Mutating a nanobody against a DUF2004 domain-containing protein

The target is a DUF2004 domain-containing protein from Enterobacteriaceae: MSLKLDFYEGDEGVSVDLVLSAFGPSLIQCINREFDSVDEKMKKDIDFIIKNQKYFFEKVVTETQIYSKRIYGAEANDLILLKVYLSPDEDNEFGFMFSTDLDQEHGVGIKFKGLEVKKIISSETAFL

The starting nanobody, numbered sequentially along its chain: EVQLVESGGGLVQAGGSLRLSCVASGISIDELFLAWYRQPPGNERDWVATIGDSGARFADSVKGRFTVSRDNAKNTLYLQMNSLEPEDTATYYCWDIYNEIWGQGTLVTVSS

Backbone model:
């Protein structure tokens, strides 16, 4: 599939809206954190996320259930992916930001290194 | 060439159950990344579920009522629909996320 990306300047960096079908039909804001230009690393990172959606999905499914049971005492079965943060200064680091009714004030953030979960806490984890 | 064929739809009373099948051809189903969608009459397609190797995620409207399973020997993904409601009336589609291939759909009608 030929990917056509319409990049724009966002408050947190240059951005593009994507549909990541693994996480549903909603648009996801993909943000090149604190950069104001599109470069080849940003495009490579987007391609990596799109091509590996199944692996990210698997980690989200398994790891968020463990976290949610520990922190909230319940499974977070209503996670909605809202944003993906790219880390232009770090190799293979990605932040996924989710909303959930279990934590309406803060949501849930997942930091990845490659395809492995590095950290899960509040939504701030996705961009820090 | 990858093809997906859905079956198992039909007319069912509210509270009833149906099991839908999605048969893959041209590739082993364990190499696919699949989802279920549905299109209610006169509406757009709605996401129902995404199926991974370790588990699945479901739309809020079907959680607790719908489950999925696979039979690799038959190259088939199943959608088990329980406690059906009239609002579940739709054409159900199997979707290959990576190749962006839809099946032809199977109609489910839930009467009150």
């Amino acid at each position: 599939m030929s990917l056509k990306l319409d990049f724009y300047e966002g408050d947190e960096g240059v951005s593009v809206d994507l549909v990541l079908s693994a996480f549903g039909p909603s648009l996801i804001q993909c943000i090149n954190r604190e950069f104001d230009s599109v470069d080849e690393k940003m495009k490579k990172d987007i391609d990596f996320i799109i091509k590996n959606q199944k692996y990210f999905f698997e980690k989200v499914v398994t790891e968020t259930q463990i976290y949610s049971k520990r922190i909230y005492g319940a499974e977070a079965n209503d996670l909605i992916l809202l944003k993906v943060y790219l880390s232009p200064d770090e190799d293979n680091e990605f932040g996924f930001m989710f909303s959930t009714d279990l934590d309406q004030e803060h949501g849930v953030g997942i930091k990845f290194k490659g395809l492995e979960v590095k950290k899960i806490i509040s939504s701030e984890t996705a961009f820090l | 060439e990858v093809q997906l064929v859905e079956s198992g739809g039909g007319l069912v009373q509210a509270g009833g159950s149906l099991r839908l099948s999605c048969v893959a051809s041209g590739i082993s189903i364990d190499e696919l990344f699949l989802a279920w969608y549905r299109q209610p009459p006169g509406n757009e397609r709605d996401w129902v579920a995404t199926i991974g190797d370790s588990g699945a995620r479901f739309a809020d409207s079907v959680k607790g009522r719908f489950t999925v399973s696979r039979d690799n020997a038959k190259n088939t993904l199943y959608l088990q629909m329980n406690s059906l409601e009239p609002e579940d009336t739709a054409t159900y589609y199997c979707w290959d996320i990576y190749n962006e291939i839809w099946g032809q759909g199977t109609l489910v009608t839930v009467s009150s």

All structures and effects described here come from a prediction model rather than from measurement, and real binding may differ.

The first round makes F33L in CDR1 of the starting design, our initial reference. The binder's Phe33 rests against the target's Ala22, Gln53, Lys54 and Phe57, spanning a loop and a helix. Predicted affinity decreases sharply. The variant cannot be placed reliably on the target, so its contacts are unknown, but leucine may fit this spot poorly with the surrounding binder residues as they are.

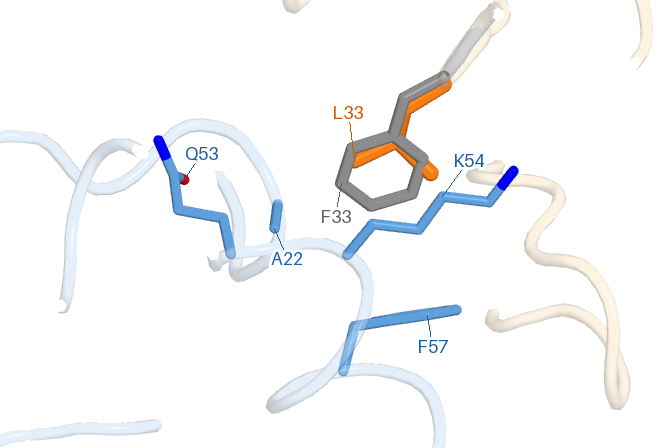
F33L laid onto the reference pose, with the old side chain gray, the new one orange, and target Ala22, Gln53, Lys54 and Phe57 blue. Throughout, dashed lines are the polar contacts of just the one model drawn; only those that persist from model to model count as bonds in the text.

Round two combines G52Y in CDR2 with Y98D, N99T and E100D in CDR3. The binder's Tyr98 hydrogen-bonds to the backbone of target Lys51, Gln53 and Lys54, and its Glu100 touches target Met1. Its Gly52 only grazes the helix, and its Asn99 has no lasting contact. The set is predicted to be very harmful. No dependable binding mode emerges, and we cannot separate lost CDR3 contacts from possible crowding by the new tyrosine.

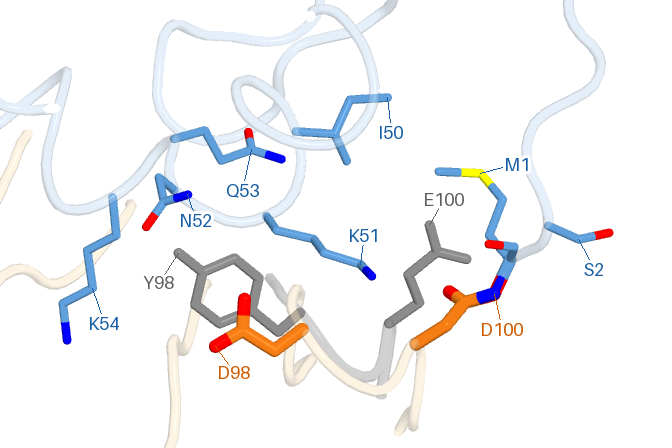
Y98D and E100D, with target Met1, Lys51, Gln53 and Lys54.

Round three tries I29L, at a CDR1 position that makes no consistent contact with the target. The mutation is predicted to be harmless but no help, and the reference stays. Leucine does not engage the target either, as one might expect when similar hydrophobic side chains are exchanged outside the interface.

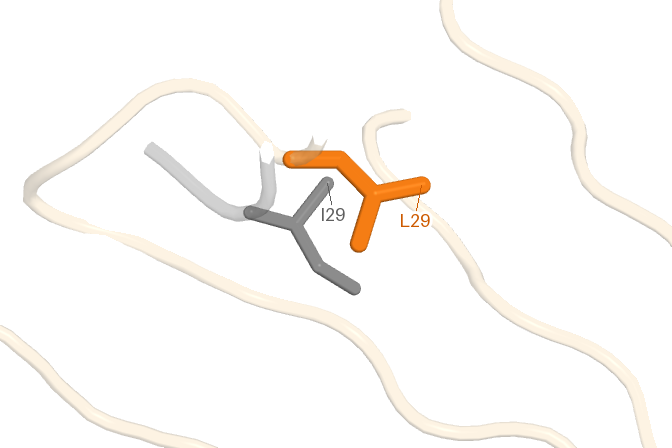
I29L, with no target residue near enough to draw.

In round four, D53G removes a CDR2 side chain that forms a salt bridge with target Lys54. The aspartate also has a backbone hydrogen bond to target Glu58, although their negative charges sit close together. The change is predicted to weaken binding. With the pose uncertain, I can only suggest that losing the salt bridge, or loosening the loop with glycine, outweighs any relief from repulsion.

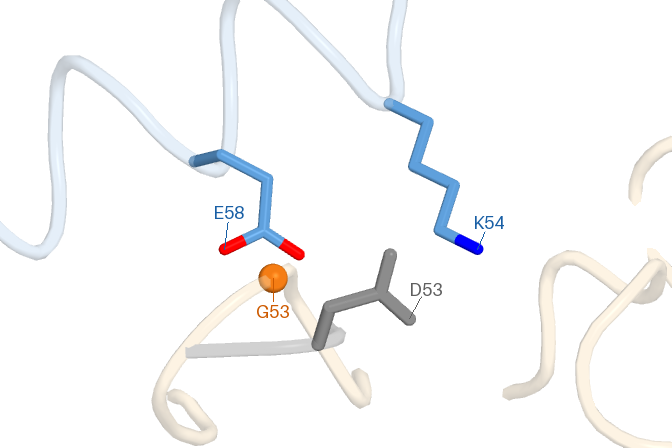
D53G superimposed on the reference pose, beside target Lys54 and Glu58.

Round five rewrites CDR2 with T50R, I51F, S54H and R57Y. The binder's Thr50 hydrogen-bonds to the backbone of target Ala22 and touches target Phe57, which binder Ile51 also brushes. Binder Ser54 hydrogen-bonds to target Glu58, while binder Arg57 lies across the target's Phe57, Val61 and Leu79. Predicted affinity decreases greatly, and the model finds no convincing complex. Replacing small hydrogen-bonding residues with bulky ones is a plausible cause, though no single mutation can be blamed.

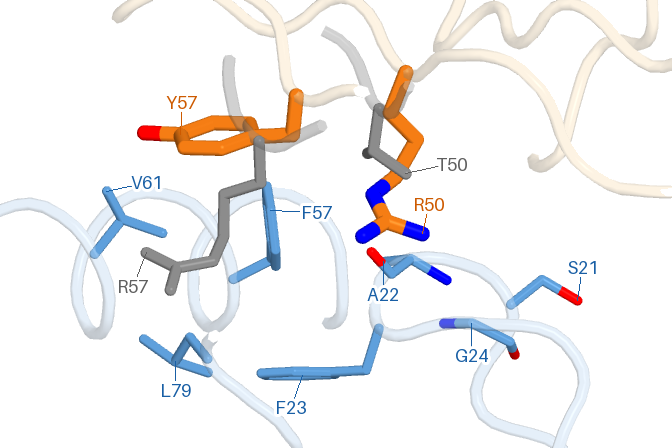
T50R and R57Y, with target Ala22, Phe57, Val61 and Leu79.

F33D, T50R, F58D and Y98F come together in round six. The binder's Phe33 and Thr50 both meet target Ala22 and Phe57, its Tyr98 bonds to the backbone around target Lys54, and its Phe58 has no stable partner. This combination is predicted to weaken binding severely. The new contacts cannot be read, but bringing charges against a largely nonpolar patch could be costly, since they must shed water to sit there.

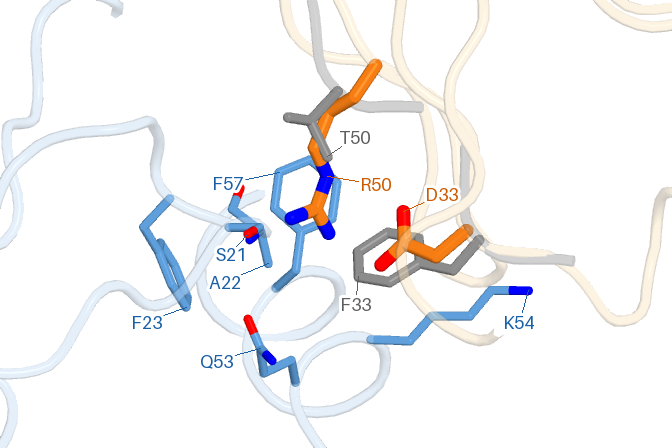
T50R and F33D overlaid on the reference pose, near target Ala22, Gln53, Lys54 and Phe57.

Round seven makes E100Y alone, at the CDR3 glutamate that touches the target's N-terminal Met1. The prediction is that it is very harmful. The nanobody no longer has a well-defined position, and the modest contact with Met1 does not explain so large an effect.

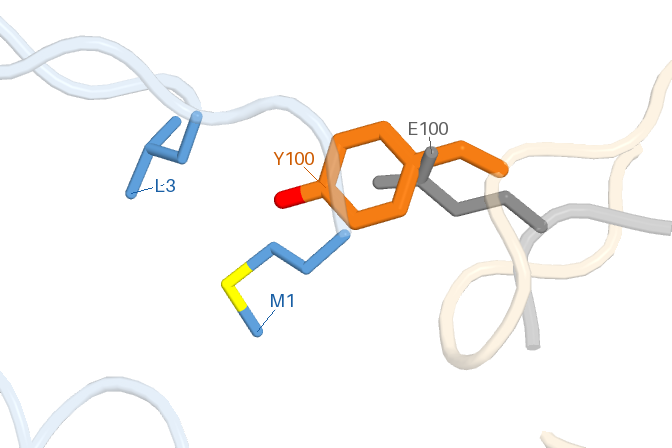
E100Y, with target Met1 and Leu3.

Round eight brings F58I to CDR2, where the phenylalanine has no persistent contact with the target. Predicted affinity decreases, and the docking becomes uncertain. Contacts offer no explanation, though the ring might support the local shape of the nanobody.

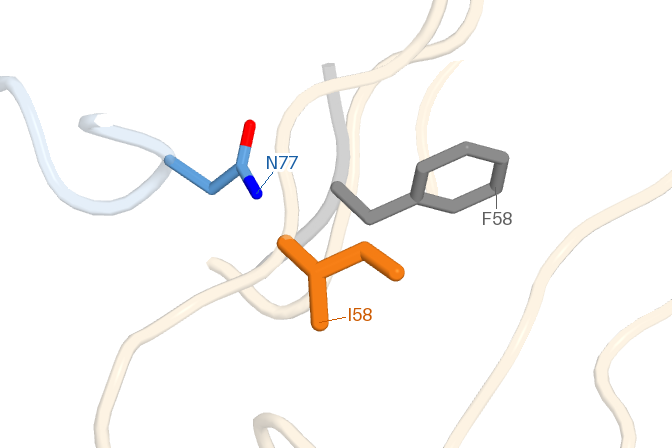
F58I, next to target Asn77.

Round nine joins G52S, I97F, Y98D and N99S. The binder's Ile97 leans on target Ser21 and its Tyr98 on target Lys51 and Lys54, whereas its Gly52 and Asn99 make little or no contact. Together the mutations are predicted to be harmful. There is no trustworthy pose to inspect, and although Y98D also appeared in round two, neither round isolates it.

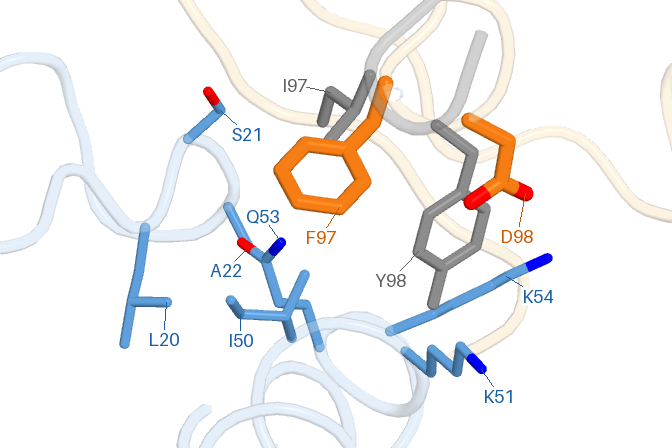
Y98D and I97F laid onto the reference pose, with target Ser21, Ala22, Lys51 and Lys54.

Round ten takes N99T by itself, changing a CDR3 asparagine that does not hold on to the target. It is predicted to be helpful, and the variant becomes the reference. Threonine makes no regular contact either, but nearby binder Ile97 now reaches target Ala22. The benefit may be indirect, with the beta-branched side chain influencing the shape of the loop.

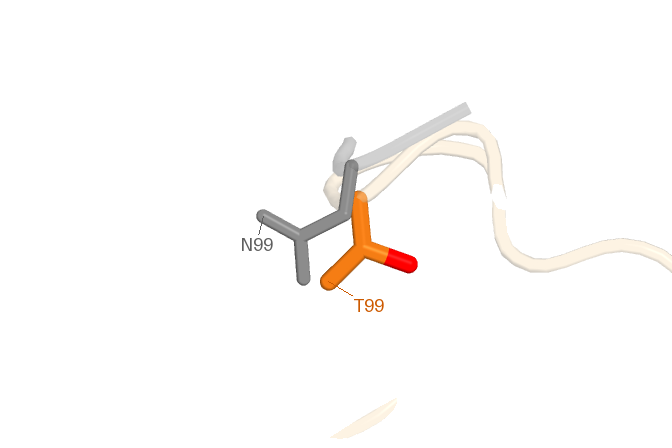
N99T, with no target residue within drawing distance.

Round eleven adds R57F in CDR2. In the reference, binder Arg57 lies against target Phe57 and Val61 and hydrogen-bonds to the backbone of target Leu79. Predicted affinity increases, so R57F is carried forward with N99T. The new ring gives up the hydrogen bond but nestles among the target's Phe23, Phe57, Val60, Val61 and Leu79. This hydrophobic patch, where the helix meets neighbouring loops, probably suits a nonpolar side chain better than a charged one.

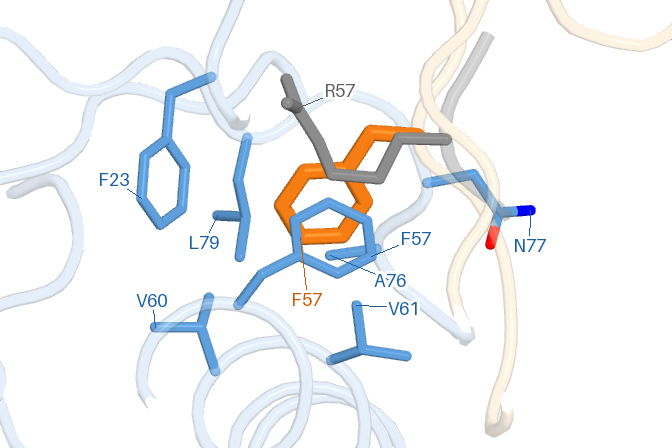
R57F, among target Phe23, Phe57, Val60, Val61 and Leu79.

Round twelve makes I29L, F33V, F57L and Y98D. At this point the binder's Ile29 is off the interface, its Phe33 touches target Ala22, Lys54 and Phe57, its Phe57 occupies the hydrophobic patch, and its Tyr98 simply rests on target Lys54. The set is predicted to strengthen binding, and all four mutations enter the reference.

Binder Asp98 now forms a salt bridge with target Lys54, while binder Asp53 loses both its own bridge to that lysine and its close approach to the charge of target Glu58. Binder Val33 keeps contact with target Lys54 and Phe57, and binder Leu57 meets target Phe57, Val61, Asn77 and Leu79. The binder's Ser54 also gains a hydrogen bond to target Thr62, and its Phe58 settles against target Asn77. Better charge pairing is an attractive explanation, but the credit belongs to the group. Context seems to matter, since Y98D was in two unfavorable sets and a different aliphatic residue at position 33 fared badly alone.

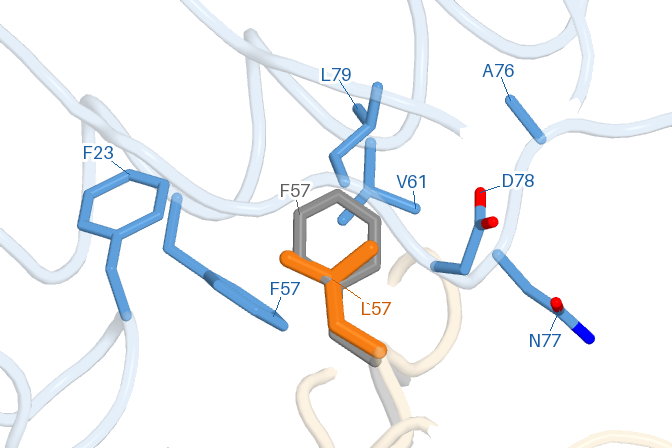
F57L in the binder, with target Phe23, Phe57, Val61, Asn77 and Leu79.

Round thirteen introduces T50H, G55S, F58N and I97F. Binder Thr50 still bonds to the backbone of target Ala22, and binder Gly55 skims the helix. The binder's Phe58 lies against target Asn77, their backbones hydrogen-bonded, and its Ile97 touches target Ser21, Ala22 and Lys54. A large decrease in affinity is predicted.

Yet the model shows new contacts. Binder His50 bonds to the backbone of target Ser21, binder Ser55 bonds to target Glu58 and Thr62, and binder Phe97 extends to target Gln53. Meanwhile the bond to Ala22 is gone and binder Asn58 scarcely reaches Asn77. Those losses may outweigh the gains, a reminder that added contacts need not make a better interface.

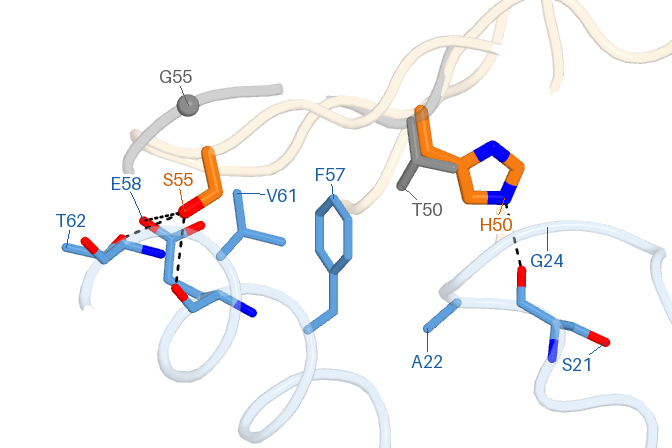
T50H and G55S, with target Ser21, Ala22, Phe57, Glu58 and Thr62.

In round fourteen, L57R restores the original arginine in place of the leucine touching target Phe57, Val61, Asn77 and Leu79. This is predicted to weaken binding greatly. Arginine recovers its hydrogen bond to the Leu79 backbone but misses Val61, the pose shifts, and binder Phe58 loses its hold on target Asn77. As in round eleven, a polar bond appears to be a poor substitute for hydrophobic fit here.

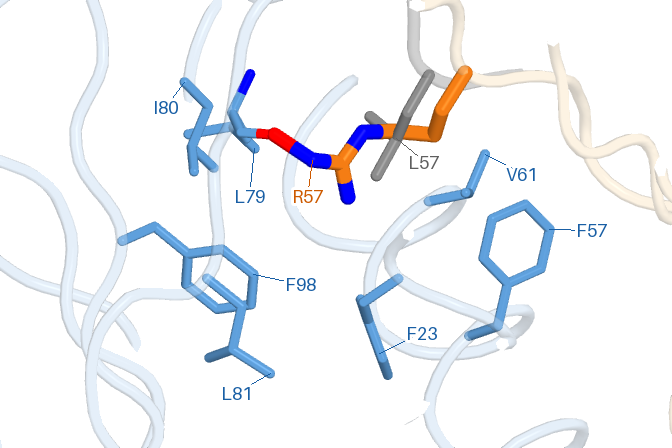
L57R, with target Phe23, Phe57, Val61 and Leu79.

Round fifteen tests A56F, at a CDR2 alanine in only glancing contact with target Phe57, Val61 and Asn77. The mutation is predicted to be harmful. The ring engages those residues no better than alanine does, and its neighbours rearrange: binder Leu57 trades target Asn77 for Phe23, and binder Ser54 loses target Thr62, although binder Gly55 gains a backbone bond to target Glu58. The bulk probably disturbs the loop without adding useful packing of its own.

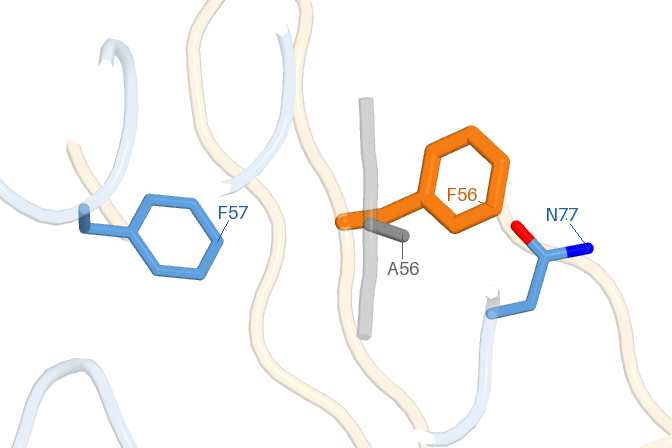
A56F, near target Phe57 and Asn77.

Round sixteen makes L57T, again replacing the leucine that covers the target's hydrophobic patch. Predicted affinity decreases. Threonine hydrogen-bonds to the backbone of target Asn77 and Leu79, but its packing shrinks to target Phe57. It is probably too short and too polar to cover the patch out to Val61.

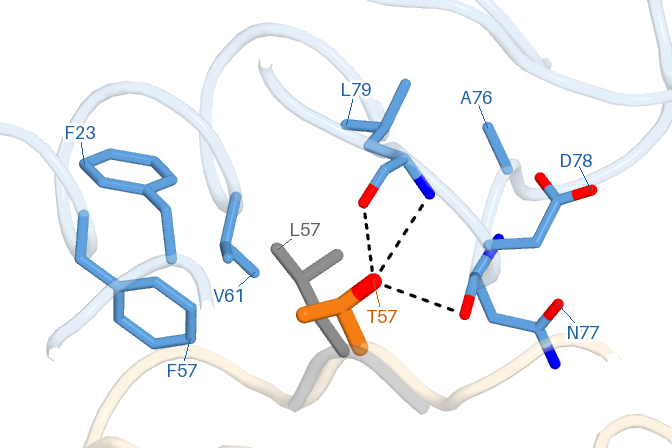
L57T, with target Phe57, Val61, Asn77 and Leu79.

Round seventeen combines T50L, I51M, L57F and F58L. The binder's Thr50 and Phe58 bond to the target backbone at Ala22 and Asn77 respectively, its Leu57 sits on the hydrophobic patch, and its Ile51 just reaches target Phe57. The set is predicted to be very harmful, leaving no reliable arrangement of the two proteins. Phenylalanine at binder position 57 was favorable earlier, so I suspect the other changes, such as removal of the Thr50 hydroxyl, but none is isolated.

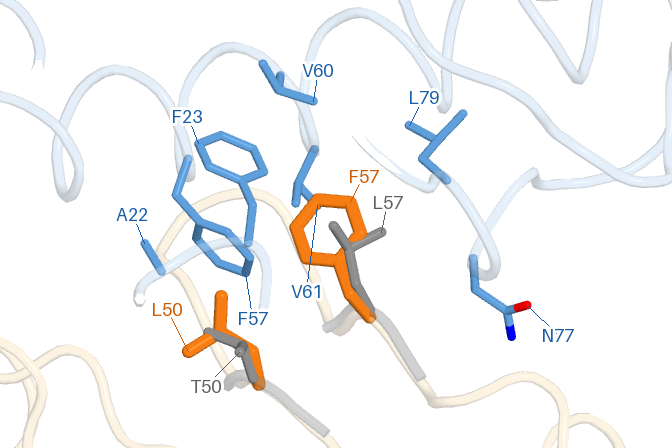
L57F and T50L superimposed on the reference pose, with target Ala22, Phe23, Phe57, Val61 and Leu79.

The best design overall is the reference from round twelve, which differs from the start by I29L, F33V, R57L, Y98D and N99T. It is predicted to bind much more strongly than the starting nanobody, with moderate confidence in the modelled interface.

Its sequence is: EVQLVESGGGLVQAGGSLRLSCVASGISLDELVLAWYRQPPGNERDWVATIGDSGALFADSVKGRFTVSRDNAKNTLYLQMNSLEPEDTATYYCWDIDTEIWGQGTLVTVSS

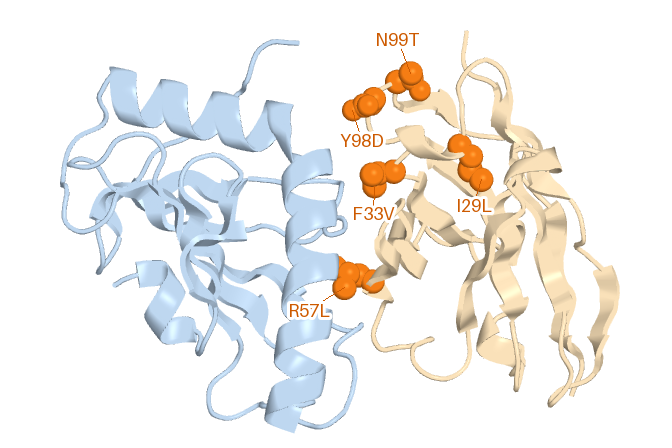
The whole final complex, with the target pale blue, the binder pale orange and the side chains that differ from the start as orange spheres.

For this target, the predictions favor a binder that covers the hydrophobic patch around target Phe57, Val61 and Leu79 and supplies polar partners around it. The clearest evidence is at binder position 57, where phenylalanine is preferred to arginine, and leucine to both arginine and threonine. Around it, the favored CDR2 keeps a small hydroxyl-bearing Thr50 for the backbone of target Ala22, Asp53 and Ser54 for hydrogen bonds to target Glu58, and an aromatic Phe58 alongside target Asn77.

In the best model, target Lys54 is met by the binder's nonpolar Val33 and Ile97 and its acidic Asp98, although Val33 and Asp98 are supported only as part of a group. Threonine is favored at binder position 99 without direct contact. The framework, never mutated here, places Trp47 against target Gly24 and Pro25 and pairs Lys63 with target Asp78 and Asp101.

The predictions argue against charged or small polar residues at binder position 57, and against the single mutations F33L, D53G, A56F, F58I and E100Y in the backgrounds tried. Every set that puts a larger residue in place of binder Thr50 is also predicted to weaken binding greatly, so keeping that threonine is the safer choice, even though it is never changed alone.